Side-chain changes in a nanobody against a glutaredoxin domain

A lone phenylalanine, set in a loop, is the only aromatic residue on the surface considered here. The rest of the site includes strands rich in isoleucine, a proline and a scattering of charged side chains. The target is a glutaredoxin domain-containing protein from the Microgenomates group, and the binder is a nanobody.

Target sequence: MVTIYQGEWCPYCKHVRDWIAENLNDIPLVFISVPHDRSERIKLKEISGQVFVPTLIDEETKTIIPDDDDKIIEYLSKKFRDKSPESRDKEFKEGDSRSIT

Starting nanobody: QVQLQESGGGLVQAGGSLRLSCAASGTIDDIVEMGWYRQAPGKERELVAGILDSDYTRYADSVKSRFTISRDNAKNTVYLQMNSLKPEDTAVYYCAARRFGSPGFDYWGQGTQVTVSS

Predicted structure:
């Protein structure tokens, strides 16, 4: 199970959410919204040792990626998309459906 | 059951360098983070540096840019490179390991003395 601690107001969190919406299909992910007040992010601090977002937790691989939207995206791509160049070509094929203009 | 063995402590002049090592053995598959704490006389133990299995590192503000934590490829040995040492870095340095899902560090080494003379 992959869990992402995030906030709706956070532009780096939005970057991760937008990438997921554009690149992953039917992947069960858990999003946990954190309080605005960093001192109230108790569980995030316990599991990751810090309070910044976005933070990825993967229980299957025992992975913690704190506070780095680009690294989180890279991890998700490798875990769910990046098995071969052919997998990436399927993604471009979906984009090519826009050629009906 | 995780055992932590520290080495590399000693006496050094201010401005000098030391490299601490910590070897982990036992059931280390659950370890998500290894790191270093220190305790000076009359002070509480404080986190110096930590490294996650994902290679994310964290440092106390007092040692940023002077200390570097690193790990070997097998993920069973952690190093603390300590440069530009100051007398206030004098402490017992403890290796520590944290299990995935634990709120704190679960395993501790015996400690190694670092003494920085002026």
């Amino acid at each position: 199970m992959v869990t992402i601690y995030q906030g709706e107001w956070c532009p780096y969190c939005k970057h991760v959410r937008d990438w997921i919406a554009e690149n992953l299909n039917d992947i069960p992910l858990v999003f946990i919204s954190v309080p605005h007040d960093r001192s109230e992010r108790i569980k995030l601090k316990e599991i990751s040792g810090q309070v910044f977002v976005p933070t990825l937790i993967d229980e299957e691989t025992k992975t913690i990626i704190p506070d780095d939207d680009d690294k989180i995206i890279e991890y998700l791509s490798k875990k769910f998309r990046d098995k071969s160049p052919e997998s990436r070509d399927k993604e471009f094929k979906e984009g090519d459906s826009r050629s009906i203009t | 059951q995780v055992q932590l063995q520290e080495s590399g402590g000693g006496l050094v002049q201010a401005g000098g360098s030391l490299r601490l090592s910590c070897a982990a053995s036992g059931t280390i598959d659950d370890i998500v983070e290894m790191g270093w704490y220190r305790q000076a006389p009359g002070k509480e133990r404080e986190l110096v540096a930590g490294i996650l299995d994902s290679d994310y590192t964290r440092y106390a503000d007092s040692v940023k840019s002077r200390f570097t934590i690193s790990r070997d490829n097998a993920k069973n040995t952690v190093y603390l490179q300590m440069n530009s040492l100051k007398p206030e870095d004098t402490a017992v340095y403890y290796c520590a390991a944290r299990r995935f899902g634990s709120p704190g560090f679960d395993y501790w080494g015996q400690g190694t003395q670092v003494t920085v003379s002026s």

All structures and effects described here are computed, not measured by experiment. Residues are numbered sequentially along each chain, not by an antibody scheme. Each mutant is made from, and compared with, the best design so far, called the baseline. The first baseline is the starting nanobody, which has no reliably predicted position on the target.

The first mutant, S54M/Y56I/R98L, puts hydrophobic side chains at two positions in CDR2 and one in CDR3, none with known contacts. It is predicted to be a weaker hit than the baseline. Its placement is also uncertain, so no contact explains the result.

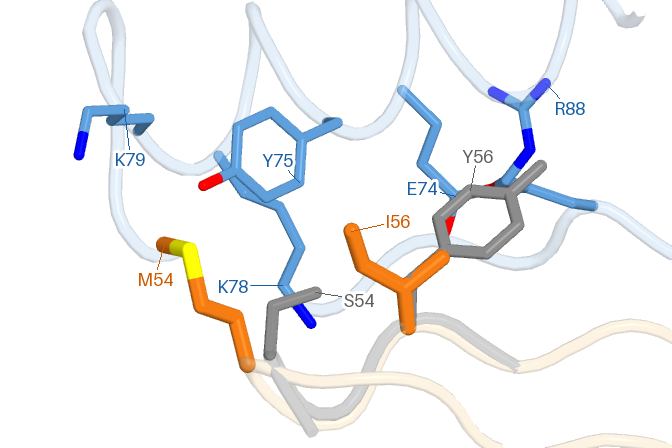
S54M and Y56I, with the old binder laid onto the new pose, old side chains in gray, new ones in orange and target E74, Y75, K78, K79 and R88 in blue. The close-ups each come from a single predicted structure, whose polar contacts are dashed; only those that persist from model to model count as bonds in the text.

D30Y replaces a CDR1 aspartate, which has no assigned partner, with tyrosine. In models of the complex, this variant binds less favorably than the baseline. It still finds no definite site, and the cause remains unclear.

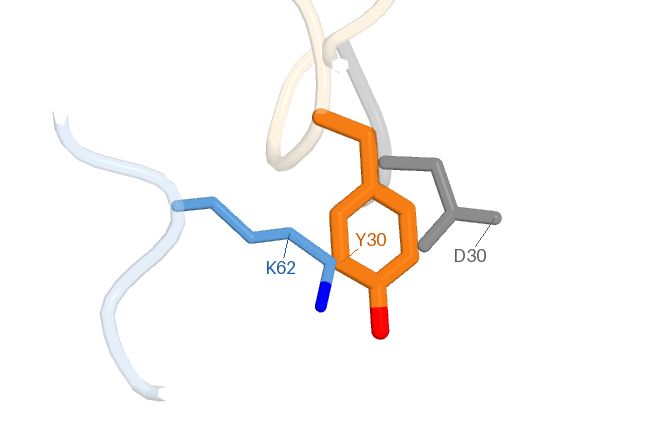
D30Y, shown with target K62.

D53Q/Y56W/G101K removes a negative charge and enlarges an aromatic ring in CDR2, and adds a positive charge to CDR3. As far as predicted binding goes, the combination is highly beneficial. A defined complex emerges, in which binder W56 rests against target Q50 and P66, and binder K101 forms a salt bridge with target E59. Binder Q53 has no consistent partner. A broad ring against proline and a matched charge pair are both plausible contributors, but the changes arrive together and share the credit. This mutant becomes the baseline.

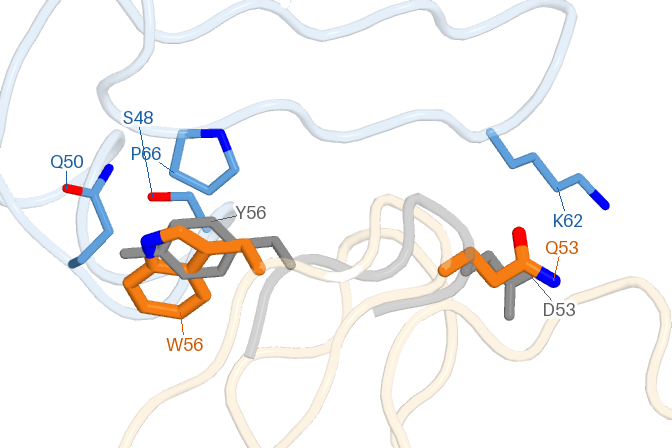
Y56W and D53Q, shown with target S48, Q50, K62 and P66.

S54T/F100D alters a serine that hydrogen-bonds to the backbone of target I64 and a CDR3 phenylalanine that lies against target I57, E59, K62 and I64. With these changes installed, the nanobody is expected to be a far inferior binder. It can no longer be placed reliably. Aspartate probably suits neither the isoleucines nor the like charge of target E59, though the threonine may also contribute.

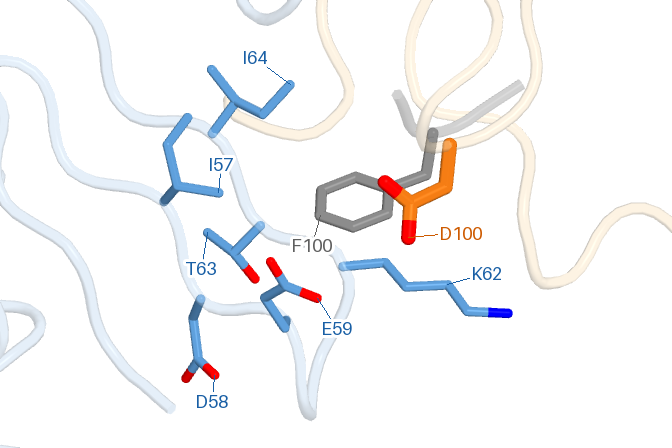
F100D laid onto the earlier design's pose, among target I57, E59, K62 and I64.

In D30Y/S54N, the outgoing aspartate forms a salt bridge with target K62, and the serine bonds to the backbone of target I64. Predicted affinity falls steeply relative to the baseline, and the complex loses its definition. Tyrosine cannot keep the charge pair and asparagine may fit poorly against the target strand, but the two effects cannot be separated.

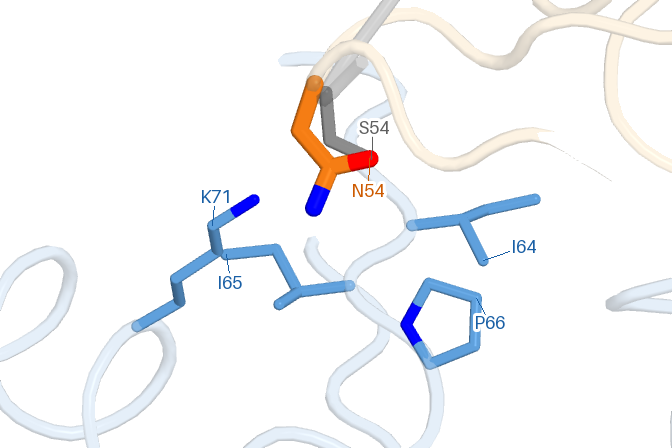
S54N laid onto the earlier design's pose, with target I64, I65, P66 and K71.

S54T/R58Y/K101E changes the same serine, an arginine that grazes target G49, and the lysine paired with target E59. Applied to the baseline, it strongly disfavors modelled binding. No dependable arrangement remains. Repulsion between the new glutamate and target E59 is a reasonable suspect, although either of the other changes could matter.

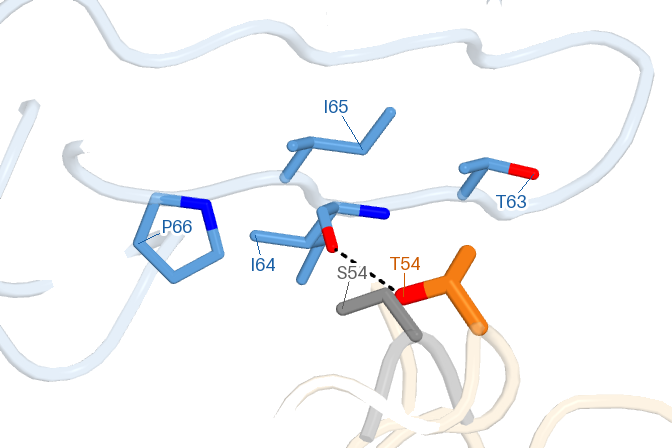
S54T, shown with target T63, I64, I65 and P66.

R58E/F100L reverses the charge near target G49 and substitutes leucine for the ring lying on target I57 and I64. This binder is predicted to be a much weaker hit than the baseline, with no settled position. Leucine is hydrophobic but lacks the broad, flat face of phenylalanine, which may matter here. The charge reversal is an alternative explanation.

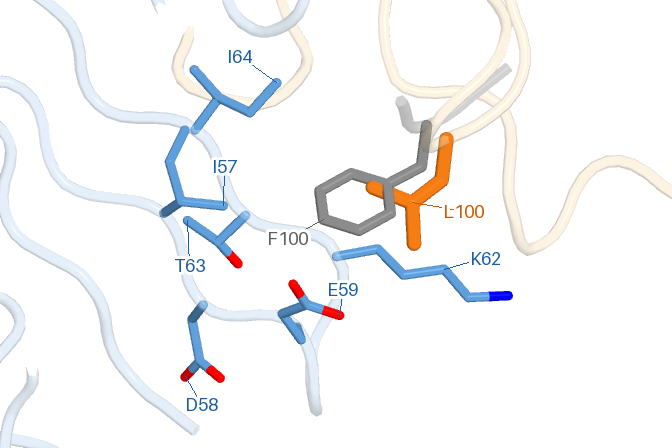
F100L laid onto the earlier design's pose, with target I57, E59, K62 and I64.

S54K/R98K/F100L combines that leucine with lysines at two hydrogen-bonding positions: binder S54 reaches the backbone of target I64, and binder R98 that of target I47. In the computed complex, the variant binds far less favorably than the baseline. Its contacts cannot be assigned. Lysine keeps the charge of arginine but not its hydrogen-bonding geometry, so even the mildest-looking change may share the blame.

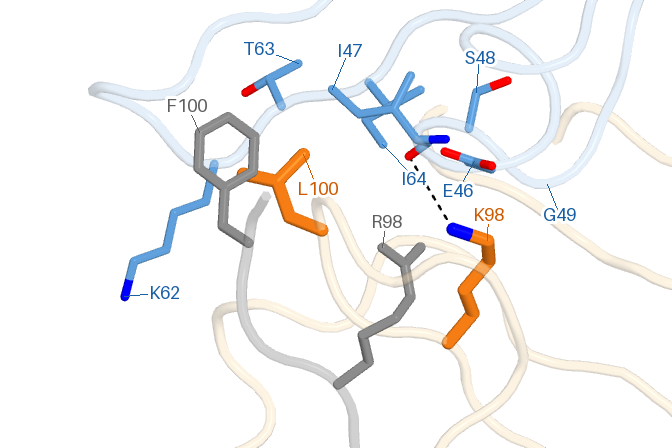
F100L and R98K, shown with target I47, S48, G49, K62 and I64.

L52K/R98Y replaces a CDR2 leucine that sits against target I64 and P66, along with the arginine bonded to the backbone of target I47. For predicted binding, the pair is severely detrimental, and the nanobody's location becomes uncertain. A charged amine on a nonpolar patch is probably costly, as may be the loss of the arginine.

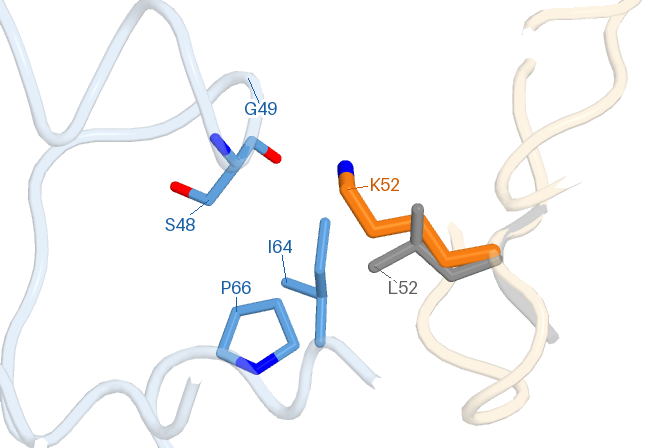
L52K laid onto the earlier design's pose, with target S48, G49, I64 and P66.

L52M exchanges the same leucine, on target I64 and P66, for an unbranched, more flexible side chain. With methionine installed, the nanobody is expected to prove a superior binder.

Binder M52 keeps only the contact with target P66, but its neighbors adjust. Binder S54 now lies against target I65 and bonds through its own backbone to target K71, while binder W56 reaches target F52. The salt bridge from binder D30 disappears, as do the bonds from binder S54 and R98 to the target backbone. The gain may therefore come from a better fit of CDR2 as a whole. L52M joins the baseline.

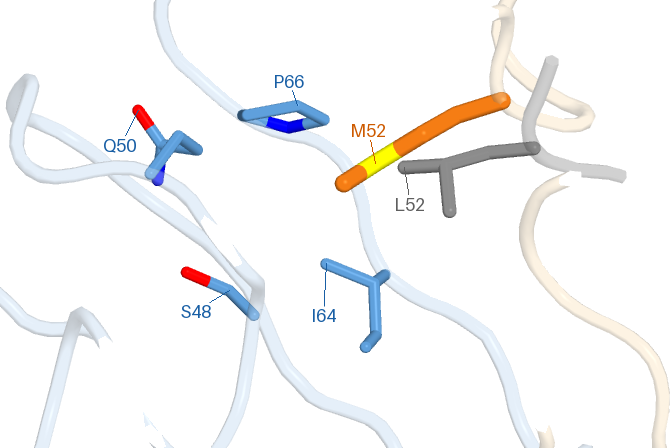
L52M, shown with target S48, Q50, I64 and P66.

S54Q/F100W enlarges both the serine beside target I65 and K71 and the ring on target I57, E59, K62 and I64. Computed affinity falls sharply relative to the baseline.

Binder Q54 retains the serine's contacts and W100 adds target T63, but the nanobody shifts. Binder D30 regains target K62 and binder M52 meets target I64, whereas binder W56 leaves target F52 and binder K101 no longer packs against target E59. The extra bulk may push the loops out of a better arrangement, which new contacts do not make up for.

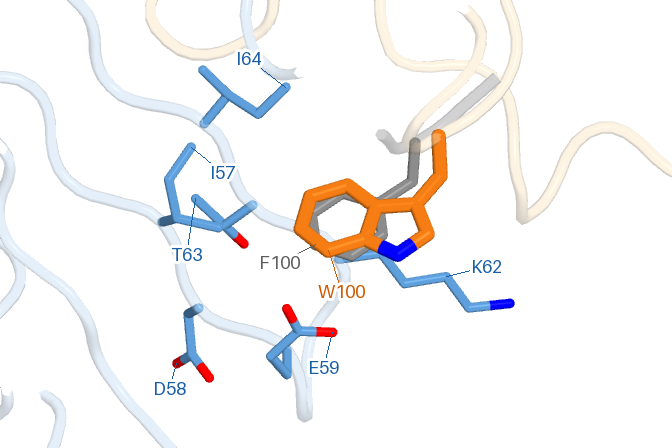
F100W, shown with target I57, E59, K62, T63 and I64.

M52K/R98D puts lysine in place of the methionine on target P66 and reverses the charge of an arginine that now only brushes target G49. Applied to the baseline, it is predicted to disfavor binding heavily. No clear complex results. The lysine again faces a nonpolar patch, and the aspartate may be unwelcome at a site with several acidic residues.

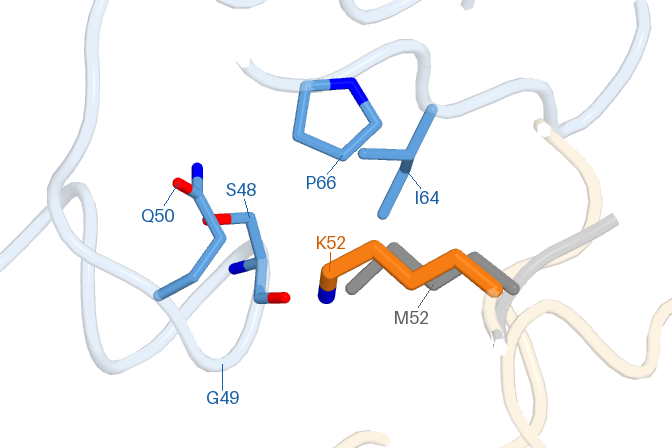
M52K laid onto the earlier design's pose, with target S48, Q50, I64 and P66.

R58K/F100L preserves charge at one position and hydrophobicity at the other. In this baseline, binder R58 hydrogen-bonds to the backbone of target G49, and binder F100 still covers target I57 and I64. The mutant is a much weaker predicted hit, and its placement is unresolved. Shape seems to matter at one or both positions, though neither change is tested alone.

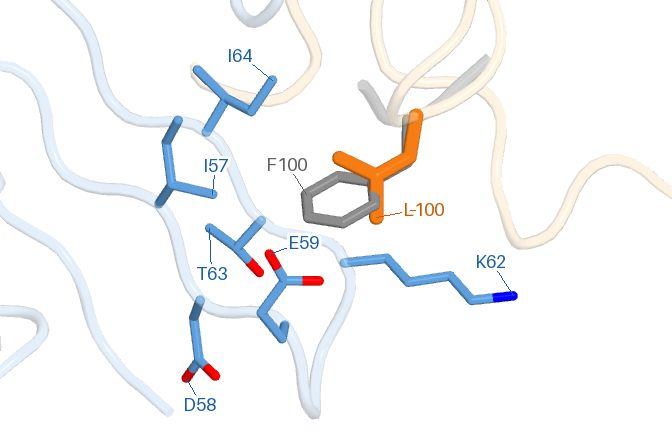
F100L laid onto the earlier design's pose, beside target I57, E59, K62 and I64.

W56L removes the indole that spans target Q50, F52 and P66. In models of the complex, this variant binds far less favorably than the baseline and has no consistent seat. Because the change stands alone, the loss belongs to this position. Leucine is probably too small to cover the target's loop and proline together.

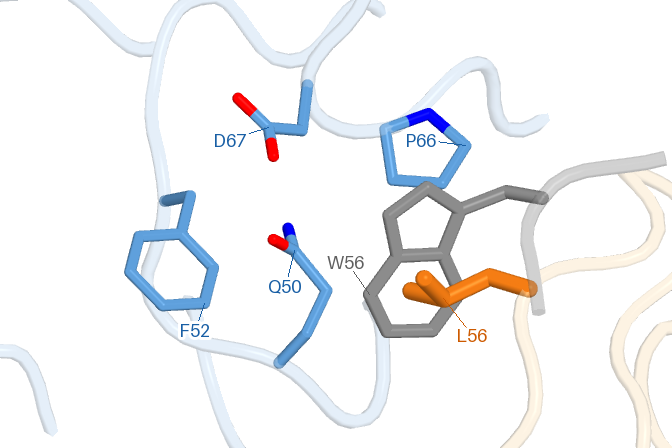
W56L, shown with target Q50, F52, P66 and D67.

W56Y/P103Y places tyrosine at that tryptophan and at a CDR3 proline lightly touching target E46. As far as modelled binding goes, the pair is highly detrimental, leaving no trustworthy contacts. A single ring may not match the reach of the indole, and removing proline may also loosen CDR3.

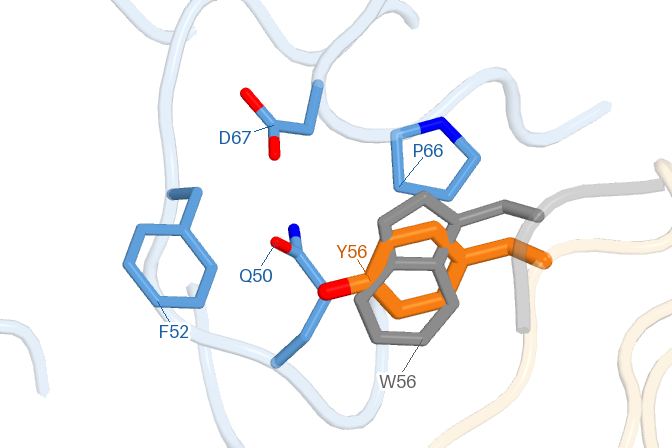
W56Y, shown with target Q50, F52, P66 and D67.

F100N substitutes a small, neutral amide for the ring on target I57, E59, K62 and I64. With it installed, the nanobody is expected to be a far inferior binder, and its position becomes indeterminate. This isolates the importance of binder F100. Asparagine presumably cannot cover the isoleucines or the hydrocarbon stems of their charged neighbors.

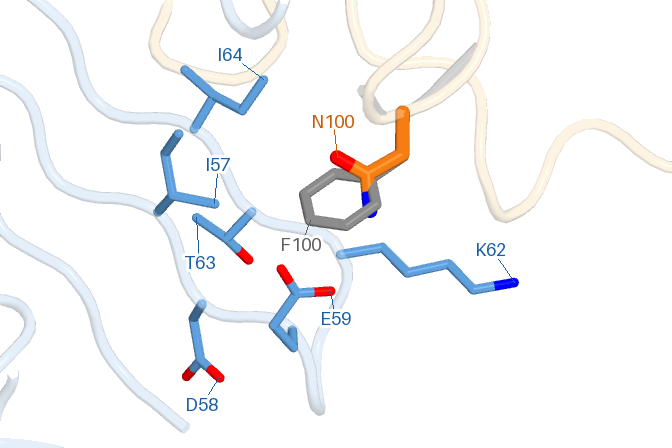
F100N laid onto the earlier design's pose, with target I57, E59, K62 and I64.

R98Q shortens and neutralizes the arginine that skims target G49. Predicted affinity falls far below that of the baseline, and the complex is no longer well defined. So slight a contact does not explain the loss. The arginine may support the shape of CDR3 or attract the target's acidic groups from a distance.

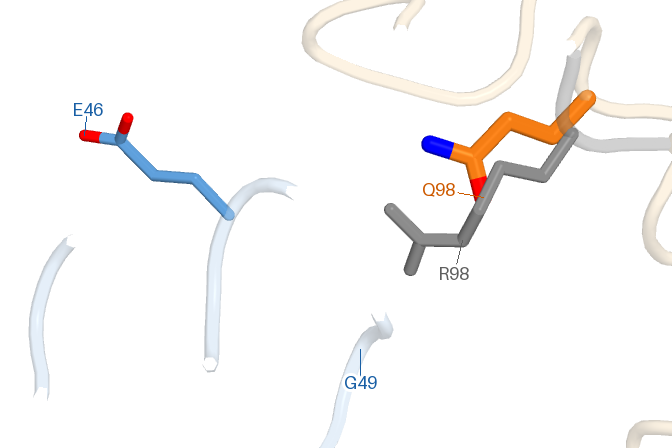
R98Q, shown with target E46 and G49.

I28T/M52Y changes a CDR1 isoleucine with no lasting target contact and the methionine on target P66. Applied to the baseline, it strongly favors predicted binding. Binder Y52 lies against both I64 and P66 of the target and hydrogen-bonds to the backbone of target S48, while binder P103 settles against target E46. Tyrosine plausibly offers a ring for the nonpolar patch and a hydroxyl for its polar edge. Binder T28 makes no regular contact, but an indirect contribution cannot be excluded. Both changes enter the baseline.

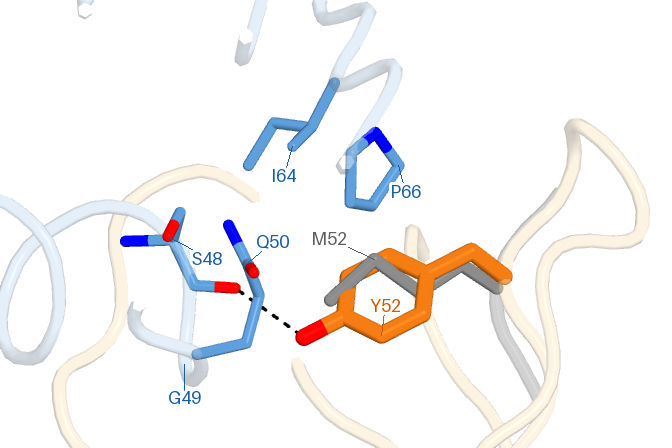
M52Y, shown with target S48, G49, Q50, I64 and P66.

D30S/Y52T/R98N shortens that tyrosine, an aspartate just within reach of target K62, and the arginine at the fringe of target S48 and G49. This binder is predicted to be a much weaker hit than the baseline, and cannot be positioned with confidence. Threonine keeps a hydroxyl but probably lacks the necessary reach, and the earlier R98Q result suggests that losing the arginine also hurts.

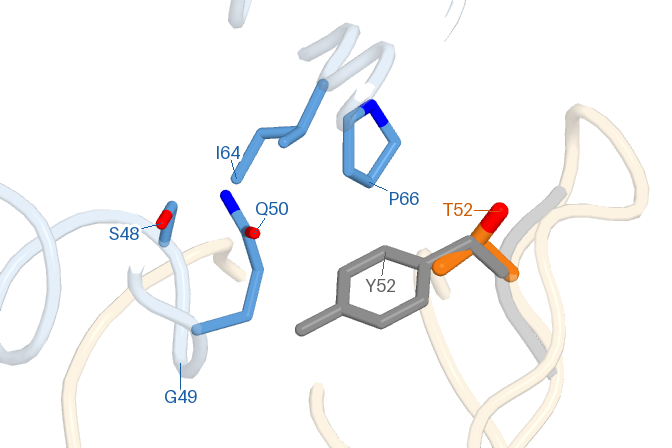
Y52T laid onto the earlier design's pose, with target S48, G49, Q50, I64 and P66.

The best design overall is therefore I28T/L52Y/D53Q/Y56W/G101K, written relative to the start. It is predicted to bind far better than the starting nanobody, through a confidently modelled interface.

Final sequence: QVQLQESGGGLVQAGGSLRLSCAASGTTDDIVEMGWYRQAPGKERELVAGIYQSDWTRYADSVKSRFTISRDNAKNTVYLQMNSLKPEDTAVYYCAARRFKSPGFDYWGQGTQVTVSS

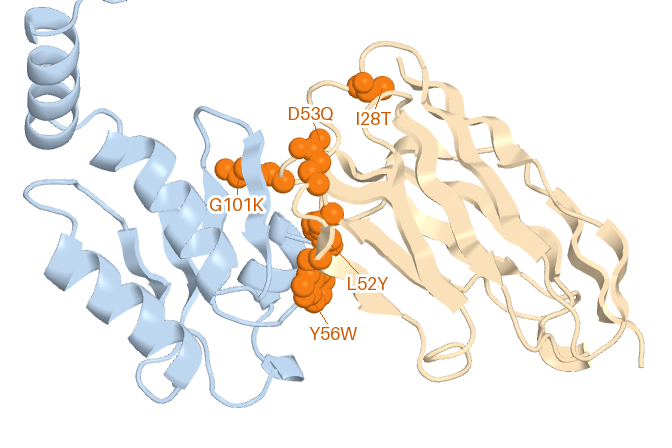
The whole final complex, with the target in pale blue, the binder in pale orange and side chains that differ from the start as orange spheres.

For this target, the predictions favor aromatic side chains over its isoleucines and proline, with polar contacts around them. At binder position 52 they favor tyrosine, covering target I64 and P66 and bonding to the backbone of target S48. At position 56 they favor tryptophan, which in the final model spans target Q50, F52, P66 and D67 and hydrogen-bonds to the last. At position 100 they favor phenylalanine, lying across target I57, E59, K62, T63 and I64.

Around this core, the favored design pairs binder K101 with target E59 and rests it on target I47. Binder S54 fits beside target I65 and K71, binder R58 bonds to the backbone of target G49, and binder V32 and P103 meet target I64 and E46, respectively. None of these is tested by a change of its own. Arginine at binder position 98 is favored despite its minimal contact.

The predictions argue most directly against leucine at binder position 56, asparagine at 100 and glutamine at 98. With less certainty, since the evidence comes from combined changes, they also discourage lysine at 52, larger residues at 54, replacing the arginine at 58, leucine or tryptophan at 100, and acidic side chains facing target E59.